Client: My target is the very short patch repair endonuclease from Pseudomonadota: MVDIVTPDVRSRMMAAIGGTNTRPEIALRKTLHARGVRFRLHRKDLPGSPDLVFPRYRAVAFVHGCFWHRHLGCRYATTPSTRPEFWQAKFDANVARDYRAIEDLGRMGWRVAIVWECAIRSRLPEIARDLVAWLAAESEPGHPDTIDLGQG

My starting design is a 67-residue minibinder: SEEEKEKLIELVNEYFYKILDKKYKKFEKIYEKYKDKGLSKEEFEILVNKALKKFMSKGQDVIELIE

The predicted pose of the binder on its target:
């Protein structure tokens, strides 16, 4: 995406955001680091701005908040009672954006992991083990290689 | 009781949703201020989703304590 927002405007918006990651995100990163997994954070030049990038494995991971990314069957994927049609449209747009990012990353040769925050909250050791195993597994060129780590 | 926990979780969710809606409206005012300076609607929504991700995750932290 061509960045048409000036760096000054972007910096002000990011400062207003506060910049800290969620508790599950931090826990996952600490667990991966303890297991010796090397990664980079936040590459803006990749579709969807993945939370984690694993260059050695040509893989990325999105740490999805269940509310925003609409984790099916999850108690955290509730819909606000105020302005429900507005929020449903916004959630639909988020989900569509997620699918486009995964598709674009696949076309660029990136492997994609989706890690749901509810799964991190309840099953971090298993999630980290499965992610590491998936990273180490050999993939076939030209096939989508996506894993969804969130079955509760 | 499990019934009381579910009622409390619903109240916590509604509290956070009301604040979420108010926060989103404030960000929409920021979008209106900067859209003519090159801020696209898609970029605005990505930034706002990141900004509000932490807020909603705190709501889920509270729900986790109830359970």
């Amino acid at each position: 995406m061509v960045d048409i927002v000036t760096p000054d405007v972007r910096s002000r918006m990011m400062a207003a955001i506060g910049g800290t990651n969620t508790r599950p995100e931090i826990a996952l990163r600490k667990t991966l680091h303890a297991r010796g997994v090397r990664f980079r954070l936040h590459r803006k030049d990749l579709p969807g701005s993945p939370d984690l990038v694993f260059p050695r494995y040509r893989a990325v991971a999105f740490v999805h908040g269940c509310f925003w990314h609409r984790h099916l069957g999850c108690r955290y994927a509730t819909t606000p009672s105020t302005r429900p049609e507005f929020w449903q449209a916004k959630f639909d747009a988020n989900v569509a954006r997620d699918y486009r990012a995964i598709e674009d990353l696949g076309r660029m040769g990136w492997r994609v992991a989706i890690v749901w925050e509810c799964a991190i909250r309840s099953r971090l050791p298993e999630i980290a083990r499965d992610l590491v195993a998936w990273l180490a597994a050999e993939s076939e060129p030209g096939h989508p290689d996506t894993i969804d780590l969130g079955q509760g | 009781s499990e019934e009381e926990k579910e009622k409390l979780i619903e109240l916590v969710n509604e509290y956070f949703y009301k604040i979420l809606d108010k926060k989103y409206k404030k960000f929409e005012k920021i979008y209106e201020k900067y859209k003519d300076k090159g801020l696209s609607k898609e970029e605005f929504e990505i930034l706002v989703n990141k900004a509000l991700k932490k807020f909603m995750s705190k709501g889920q932290d509270v729900i986790e304590l109830i359970e």

How does it sit?

Consultant: Every structure and outcome here is a computer prediction, not a measurement. The binder lays two helices against the target. On helix 1, Leu20 and Tyr24 meet an aromatic patch comprising the target's Phe67, Trp68, Phe86 and Trp87. On helix 2, Leu47 rests on target Met13, Met56 joins the aromatic patch, and Asp61 and Glu64 pair with target Arg23 and Arg121.

Client: What does Gly59→Arg do to the predicted strength of the complex?

Consultant: It strengthens it. Glycine, on helix 2, has no lasting target contact, whereas arginine hydrogen-bonds to target Thr78 and the backbone of Tyr76. Its reach and hydrogen-bond donors probably suit that loop. This becomes the current lead.

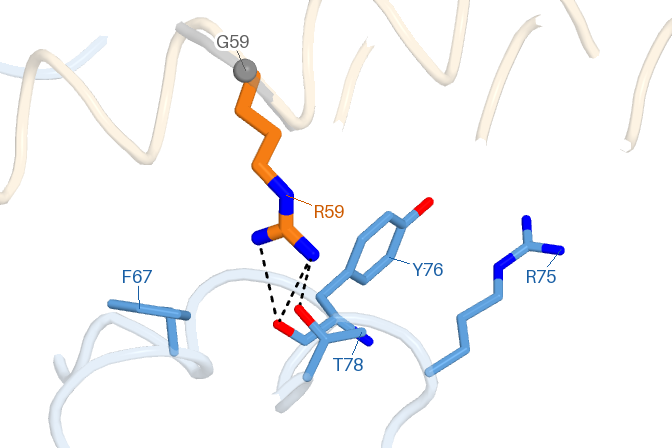
Gly59→Arg near target Tyr76 and Thr78, with old side chains gray, new ones orange and target residues blue. Dashes in these pictures mark polar contacts in a single prediction; the text counts only contacts that most of the models share.

Client: Does Phe27→Leu + Lys37→Glu + Glu42→Leu + Arg59→Leu improve binding, or is it a liability?

Consultant: It's a predicted liability, so we drop it. Leu27 keeps helix 1's contact with target Ile17, Glu37 in the binder's loop picks up target Val9, and position 42 still only grazes target Arg97. Leu59 cannot make arginine's hydrogen bonds, a plausible cause that this trial doesn't isolate.

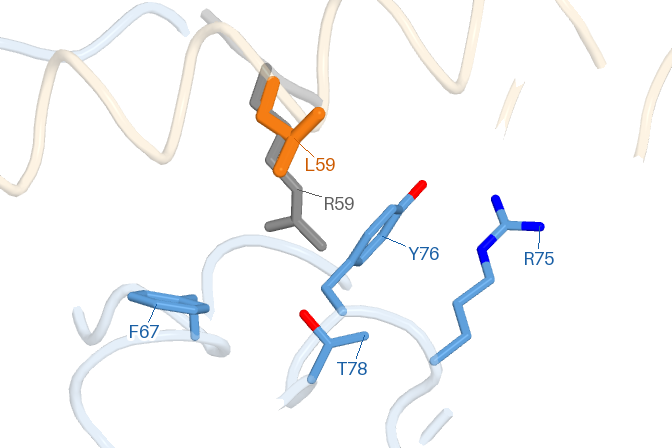
Arg59→Leu beside target Tyr76 and Thr78.

Client: Describe the change in predicted affinity from Phe44→Trp.

Consultant: It falls sharply, and we keep phenylalanine. That helix 2 residue lies against target Met13, but the tryptophan variant cannot be placed reliably. The larger ring may not fit, though no contacts are available to confirm it.

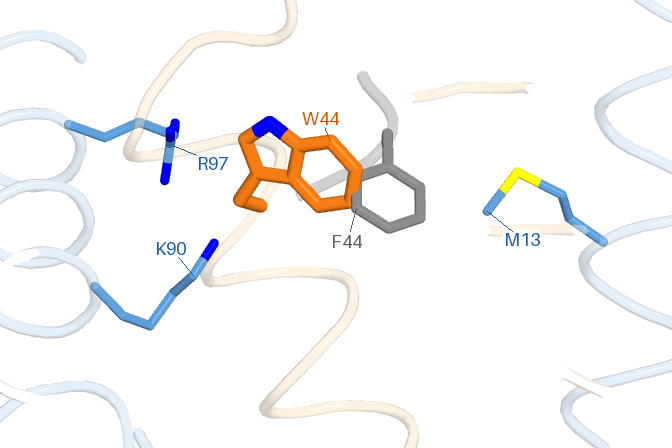
Phe44→Trp laid onto the earlier pose, near target Met13, Lys90 and Arg97.

Client: Does Glu45→Arg hurt binding?

Consultant: Yes, predicted binding suffers. This helix 2 glutamate forms salt bridges with target Lys90 and Arg97. Arginine loses both and brings its positive charge close to Arg97, so repulsion is a likely cause. Glutamate stays.

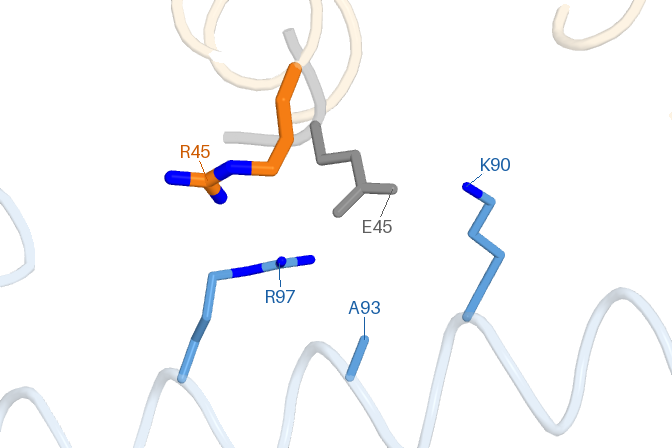
Glu45→Arg facing target Lys90 and Arg97.

Client: True or false: Tyr34→Ile makes it a weaker binder.

Consultant: False; predicted binding barely shifts. Tyrosine, on helix 1, touches target Val9 and hydrogen-bonds to Arg12, while isoleucine only brushes target Met13. Those tyrosine contacts appear dispensable, but without a gain the current lead stands.

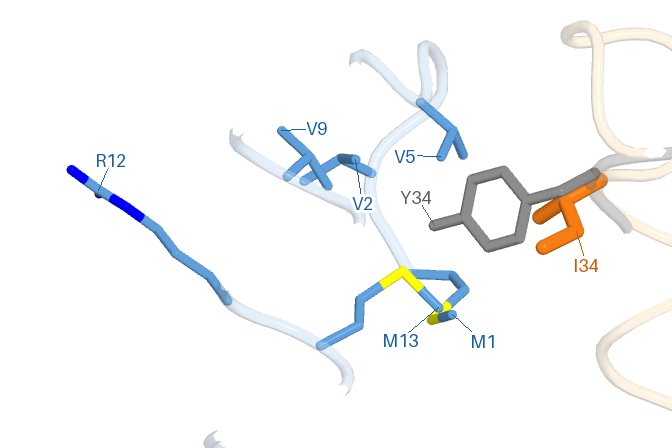
Tyr34→Ile near target Val9, Arg12 and Met13.

Client: What does Tyr17→Phe + Glu45→Asp + Leu52→Gln + Arg59→Met do to the complex?

Consultant: It weakens it in the prediction, and we discard it. Asp45 keeps both salt bridges, and Gln52 stays against target Trp68. However, Phe17 on helix 1 lacks the hydroxyl that bonds to target Thr78, and Met59 loses its hold on the same loop. Those losses may matter, though I can't apportion blame.

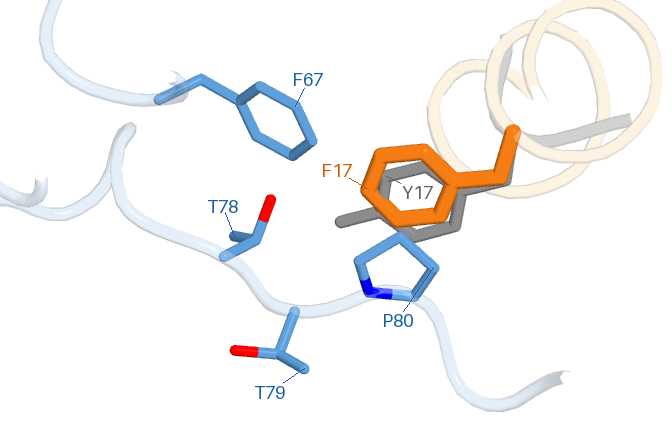
Tyr17→Phe beside target Phe67, Thr78 and Pro80.

Client: Is Tyr17→His an improvement or a liability?

Consultant: It improves predicted binding and joins Arg59 in the current lead. Like tyrosine, histidine hydrogen-bonds to target Thr78 and touches Pro80, but it leans on Thr78 instead of Thr79. Further along helix 1, Asp21 gains a hydrogen bond to target Trp87, and Glu28 a salt bridge to target Arg83. The smaller polar ring may let the helix settle better.

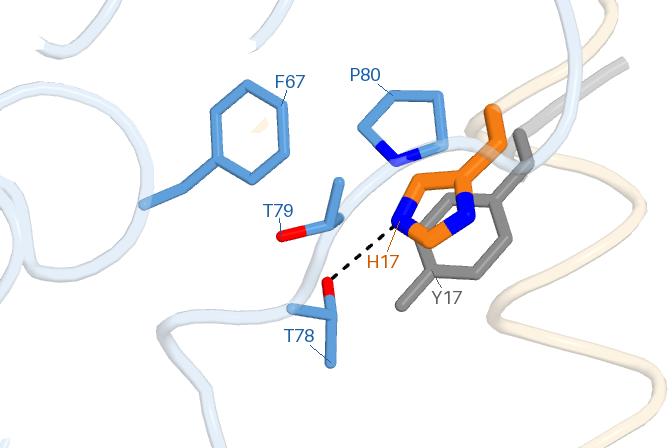
Tyr17→His beside target Thr78, Thr79 and Pro80.

Client: How does predicted affinity change with Leu20→Phe + Val48→Ile + Leu52→Phe + Arg59→Ser?

Consultant: It falls, so none is kept. Phe20 meets the same target aromatics as leucine, and Ile48 on helix 2 gains target Trp68. Phe52 loses that tryptophan, and Ser59 seems too short to reach the target's Tyr76 and Thr78. The individual effects remain unresolved.

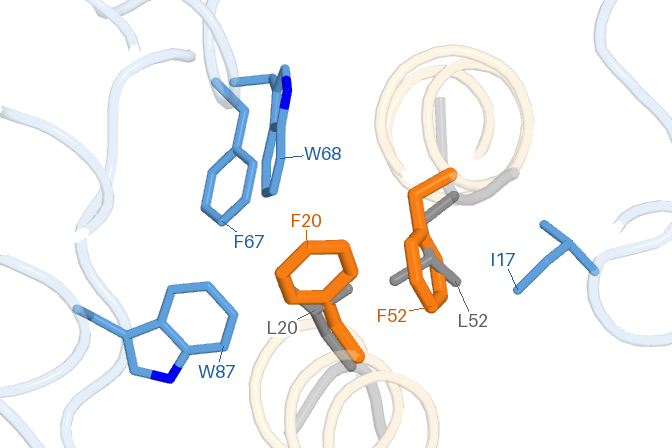
Leu20→Phe and Leu52→Phe near target Phe67, Trp68 and Trp87.

Client: Does Glu42→Phe hurt binding?

Consultant: No, predicted binding is essentially unchanged. In the current lead, this helix 2 glutamate pairs with target Arg97 and Arg100. Phenylalanine lies against Arg97 instead, so packing may compensate for the lost charge pairs. We keep glutamate.

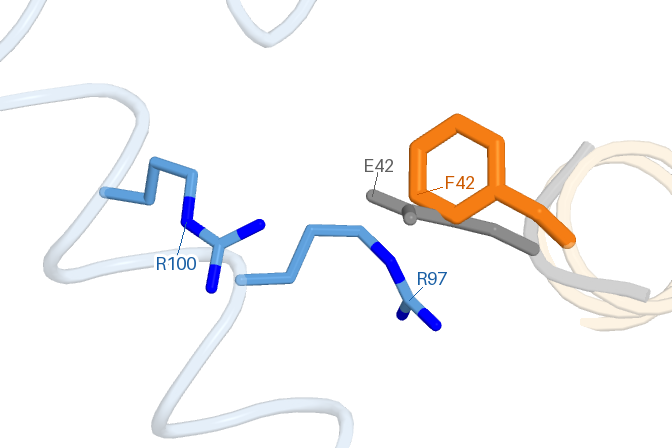
Glu42→Phe facing target Arg97 and Arg100.

Client: True or false: Glu28→Lys + Phe44→Lys + Glu45→Asp + Ala51→Ser weakens binding.

Consultant: True; it is predicted to be much weaker, with no dependable binding pose, and we reject it. Lys28 replaces an acid paired with target Arg83, and Asp45 shortens one paired with Arg97. Lys44 and Ser51 put polar groups where the binder met the target's hydrophobic Met13 and Ile17. Any could contribute.

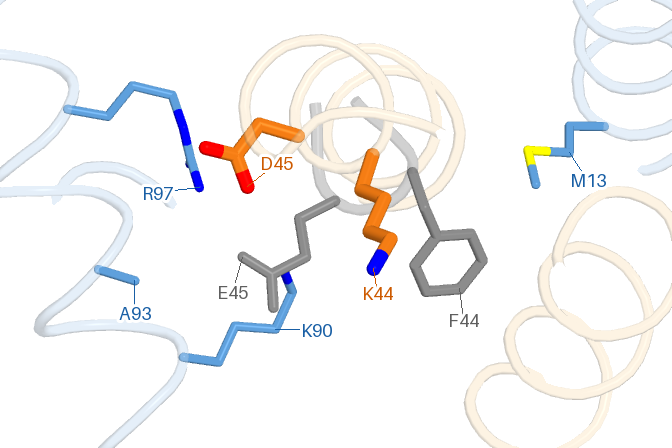
Glu45→Asp and Phe44→Lys laid onto the earlier pose, near target Met13 and Arg97.

Client: What does Ile63→Asn do to the strength of the complex?

Consultant: Nothing notable is predicted. Both side chains, late in helix 2, rest against target Tyr76, suggesting that this spot needn't be hydrophobic. Isoleucine stays.

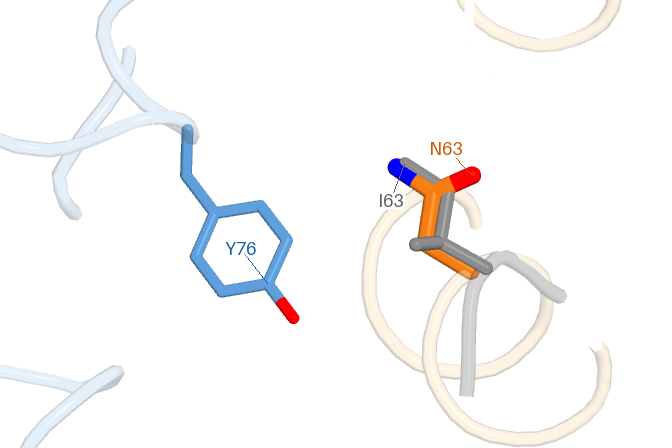
Ile63→Asn beside target Tyr76.

Client: Does Phe27→Tyr improve binding, or is it a liability?

Consultant: Neither; it's predicted to be neutral and isn't adopted. Tyrosine gives up phenylalanine's contacts with target Ala16 and Ile17, and the binder's Phe44 slips off target Met13. These contacts seem to contribute little.

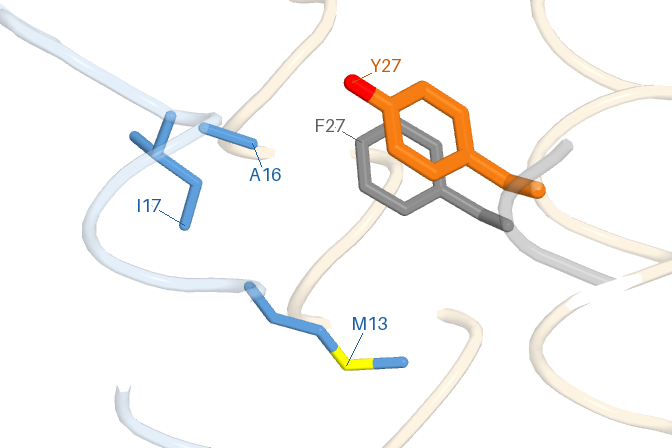
Phe27→Tyr near target Met13, Ala16 and Ile17.

Client: Describe the change in predicted affinity from Leu52→Arg.

Consultant: It falls, and leucine stays. On helix 2, arginine keeps the contact with target Trp68 and adds a hydrogen bond to the backbone of target Ile17. Meanwhile, the binder's Tyr24 loses its bond to target Lys90, and its Leu47 leaves target Met13. A long, charged side chain may unsettle this hydrophobic region.

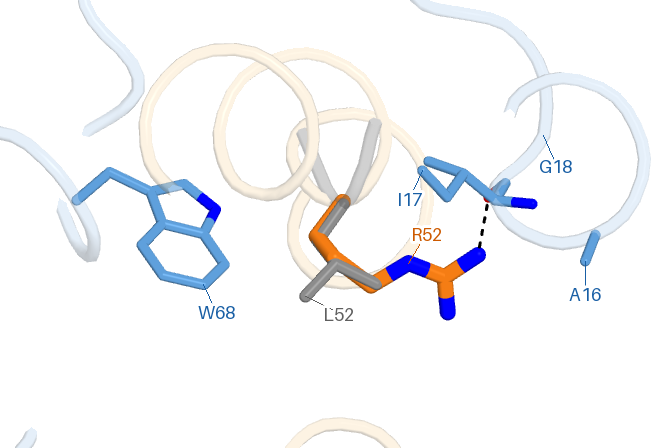
Leu52→Arg near target Ile17 and Trp68.

Client: Does Leu20→Met + Phe27→Ser + Glu45→Lys + Leu52→Tyr hurt binding?

Consultant: Yes, predicted binding suffers badly, and we drop the set. No trustworthy pose emerges, so the cause is uncertain. Both leucines at the target's aromatic patch change, Ser27 removes the ring beside target Ile17, and Lys45 puts positive charge where glutamate paired with target Arg97.

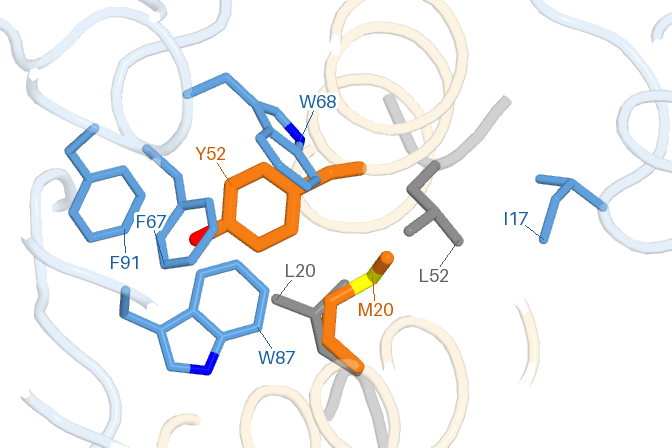
Leu20→Met and Leu52→Tyr laid onto the earlier pose, near target Phe67, Trp68 and Trp87.

Client: True or false: Lys50→Arg makes it a weaker binder.

Consultant: False; predicted binding hardly moves. Either residue on helix 2 only skims the target around Thr20 and Ser49, and the charge is unchanged, so little difference is unsurprising. Lysine stays.

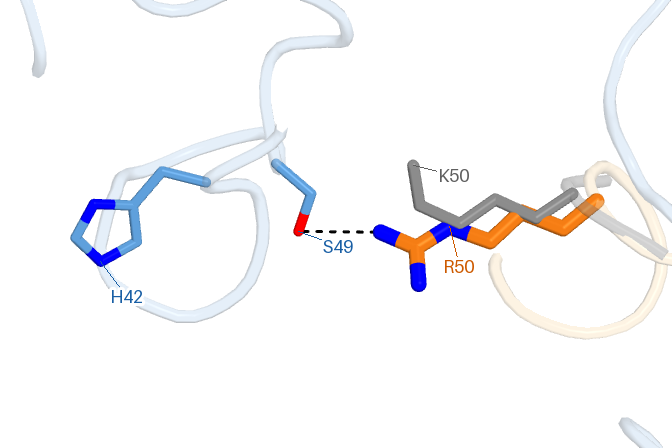
Lys50→Arg near target His42 and Ser49.

Client: What does Glu43→Thr do to the complex?

Consultant: Nothing notable in the prediction. This helix 2 glutamate just brushes target Thr6 in the current lead, while threonine hydrogen-bonds to target Asp3. That bond near the target's N-terminus apparently adds little, and we keep glutamate.

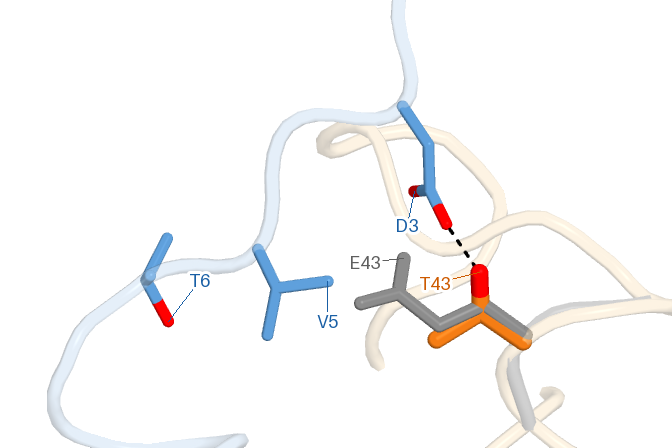
Glu43→Thr near target Asp3 and Thr6.

Client: Is Leu52→Asp + Met56→Lys + Glu64→Tyr + Glu67→Leu an improvement or a liability?

Consultant: It's a large predicted liability, and we discard it. Asp52 loses target Trp68, and Lys56 puts a charge against target Phe67 and Trp68. Tyr64 trades the salt bridge with target Arg121 for packing and a backbone hydrogen bond, while the C-terminal Leu67 touches target Arg75 without pairing with it. Burying charge and losing salt bridges could both cost, but neither is isolated.

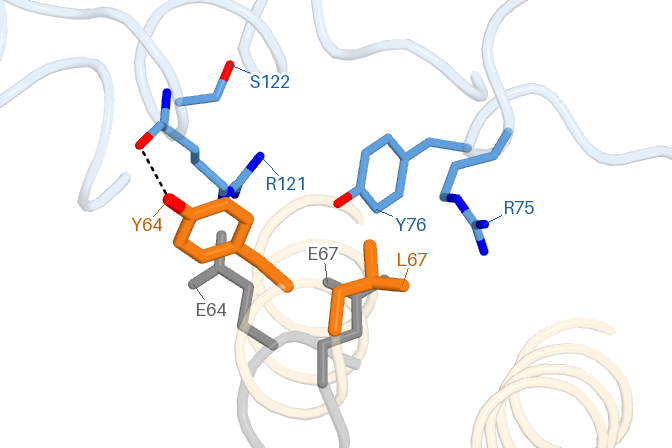
Glu64→Tyr and Glu67→Leu near target Arg75 and Arg121.

Client: How does predicted affinity change with Tyr24→Trp + Asn49→Met + Gln60→Glu + Glu67→Gln?

Consultant: It rises, and all four enter the current lead. Trp24 adds target Trp68 to tyrosine's contacts with Phe86, Trp87 and Lys90. Met49, on helix 2, keeps Trp68 and packs against target Lys90 and Asn94, where asparagine made hydrogen bonds. Glu60 gains a salt bridge with target Arg121, despite nearby target Glu117, while Gln67 gives up the one with Arg75. Fuller packing and the new charge pair plausibly outweigh the lost polar contacts, but no substitution earns the credit alone.

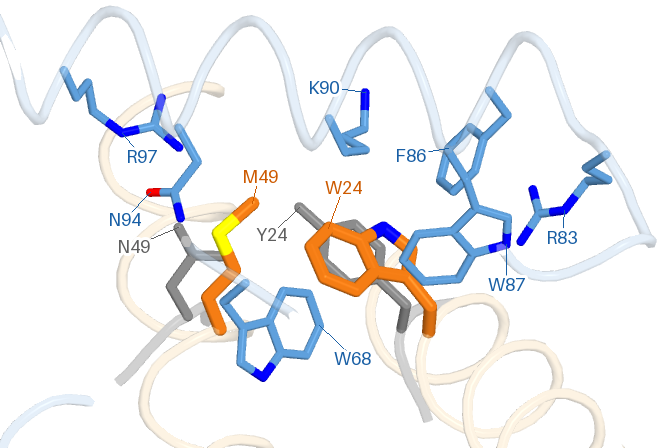
Tyr24→Trp and Asn49→Met near target Trp68, Trp87, Lys90 and Asn94.

Client: Which design comes out best overall?

Consultant: That one, carrying Tyr17→His + Tyr24→Trp + Asn49→Met + Gly59→Arg + Gln60→Glu + Glu67→Gln. It is predicted to bind far better than the start, with a confidently modelled interface.

Its sequence is: SEEEKEKLIELVNEYFHKILDKKWKKFEKIYEKYKDKGLSKEEFEILVMKALKKFMSKREDVIELIQ

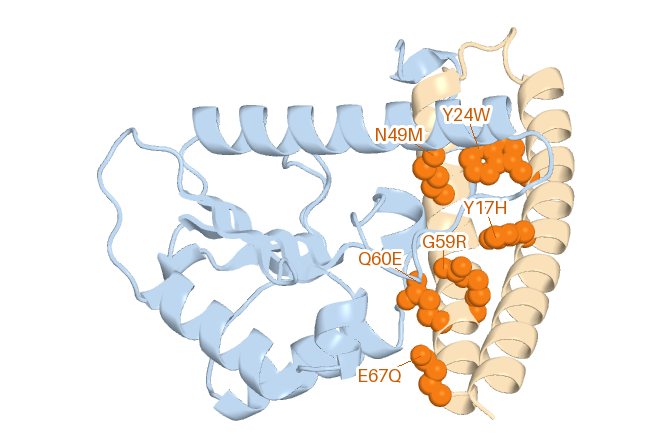
The final complex, with the target pale blue, the binder pale orange and side chains that differ from the start as orange spheres.

Client: So what does this target want from a binder?

Consultant: The predictions favor hydrophobic side chains over the target's Phe67, Trp68 and Trp87, supplied here by Leu20, Trp24, Met49 and Met56. At the target's Tyr76 and Thr78 loop they favor hydrogen bonding, with Arg59 and His17 each helping as single substitutions. The best design also sets acids against the target's basic residues: Asp21 at Arg83, Glu45 at Lys90, and Glu60, Asp61 and Glu64 around Arg121.

They favor keeping Phe44 and Leu52, and avoiding tryptophan at 44 and positive charge at 45 or 52. Binder positions 27, 34, 42, 43, 50 and 63 each tolerate the single substitution tried, without a predicted gain.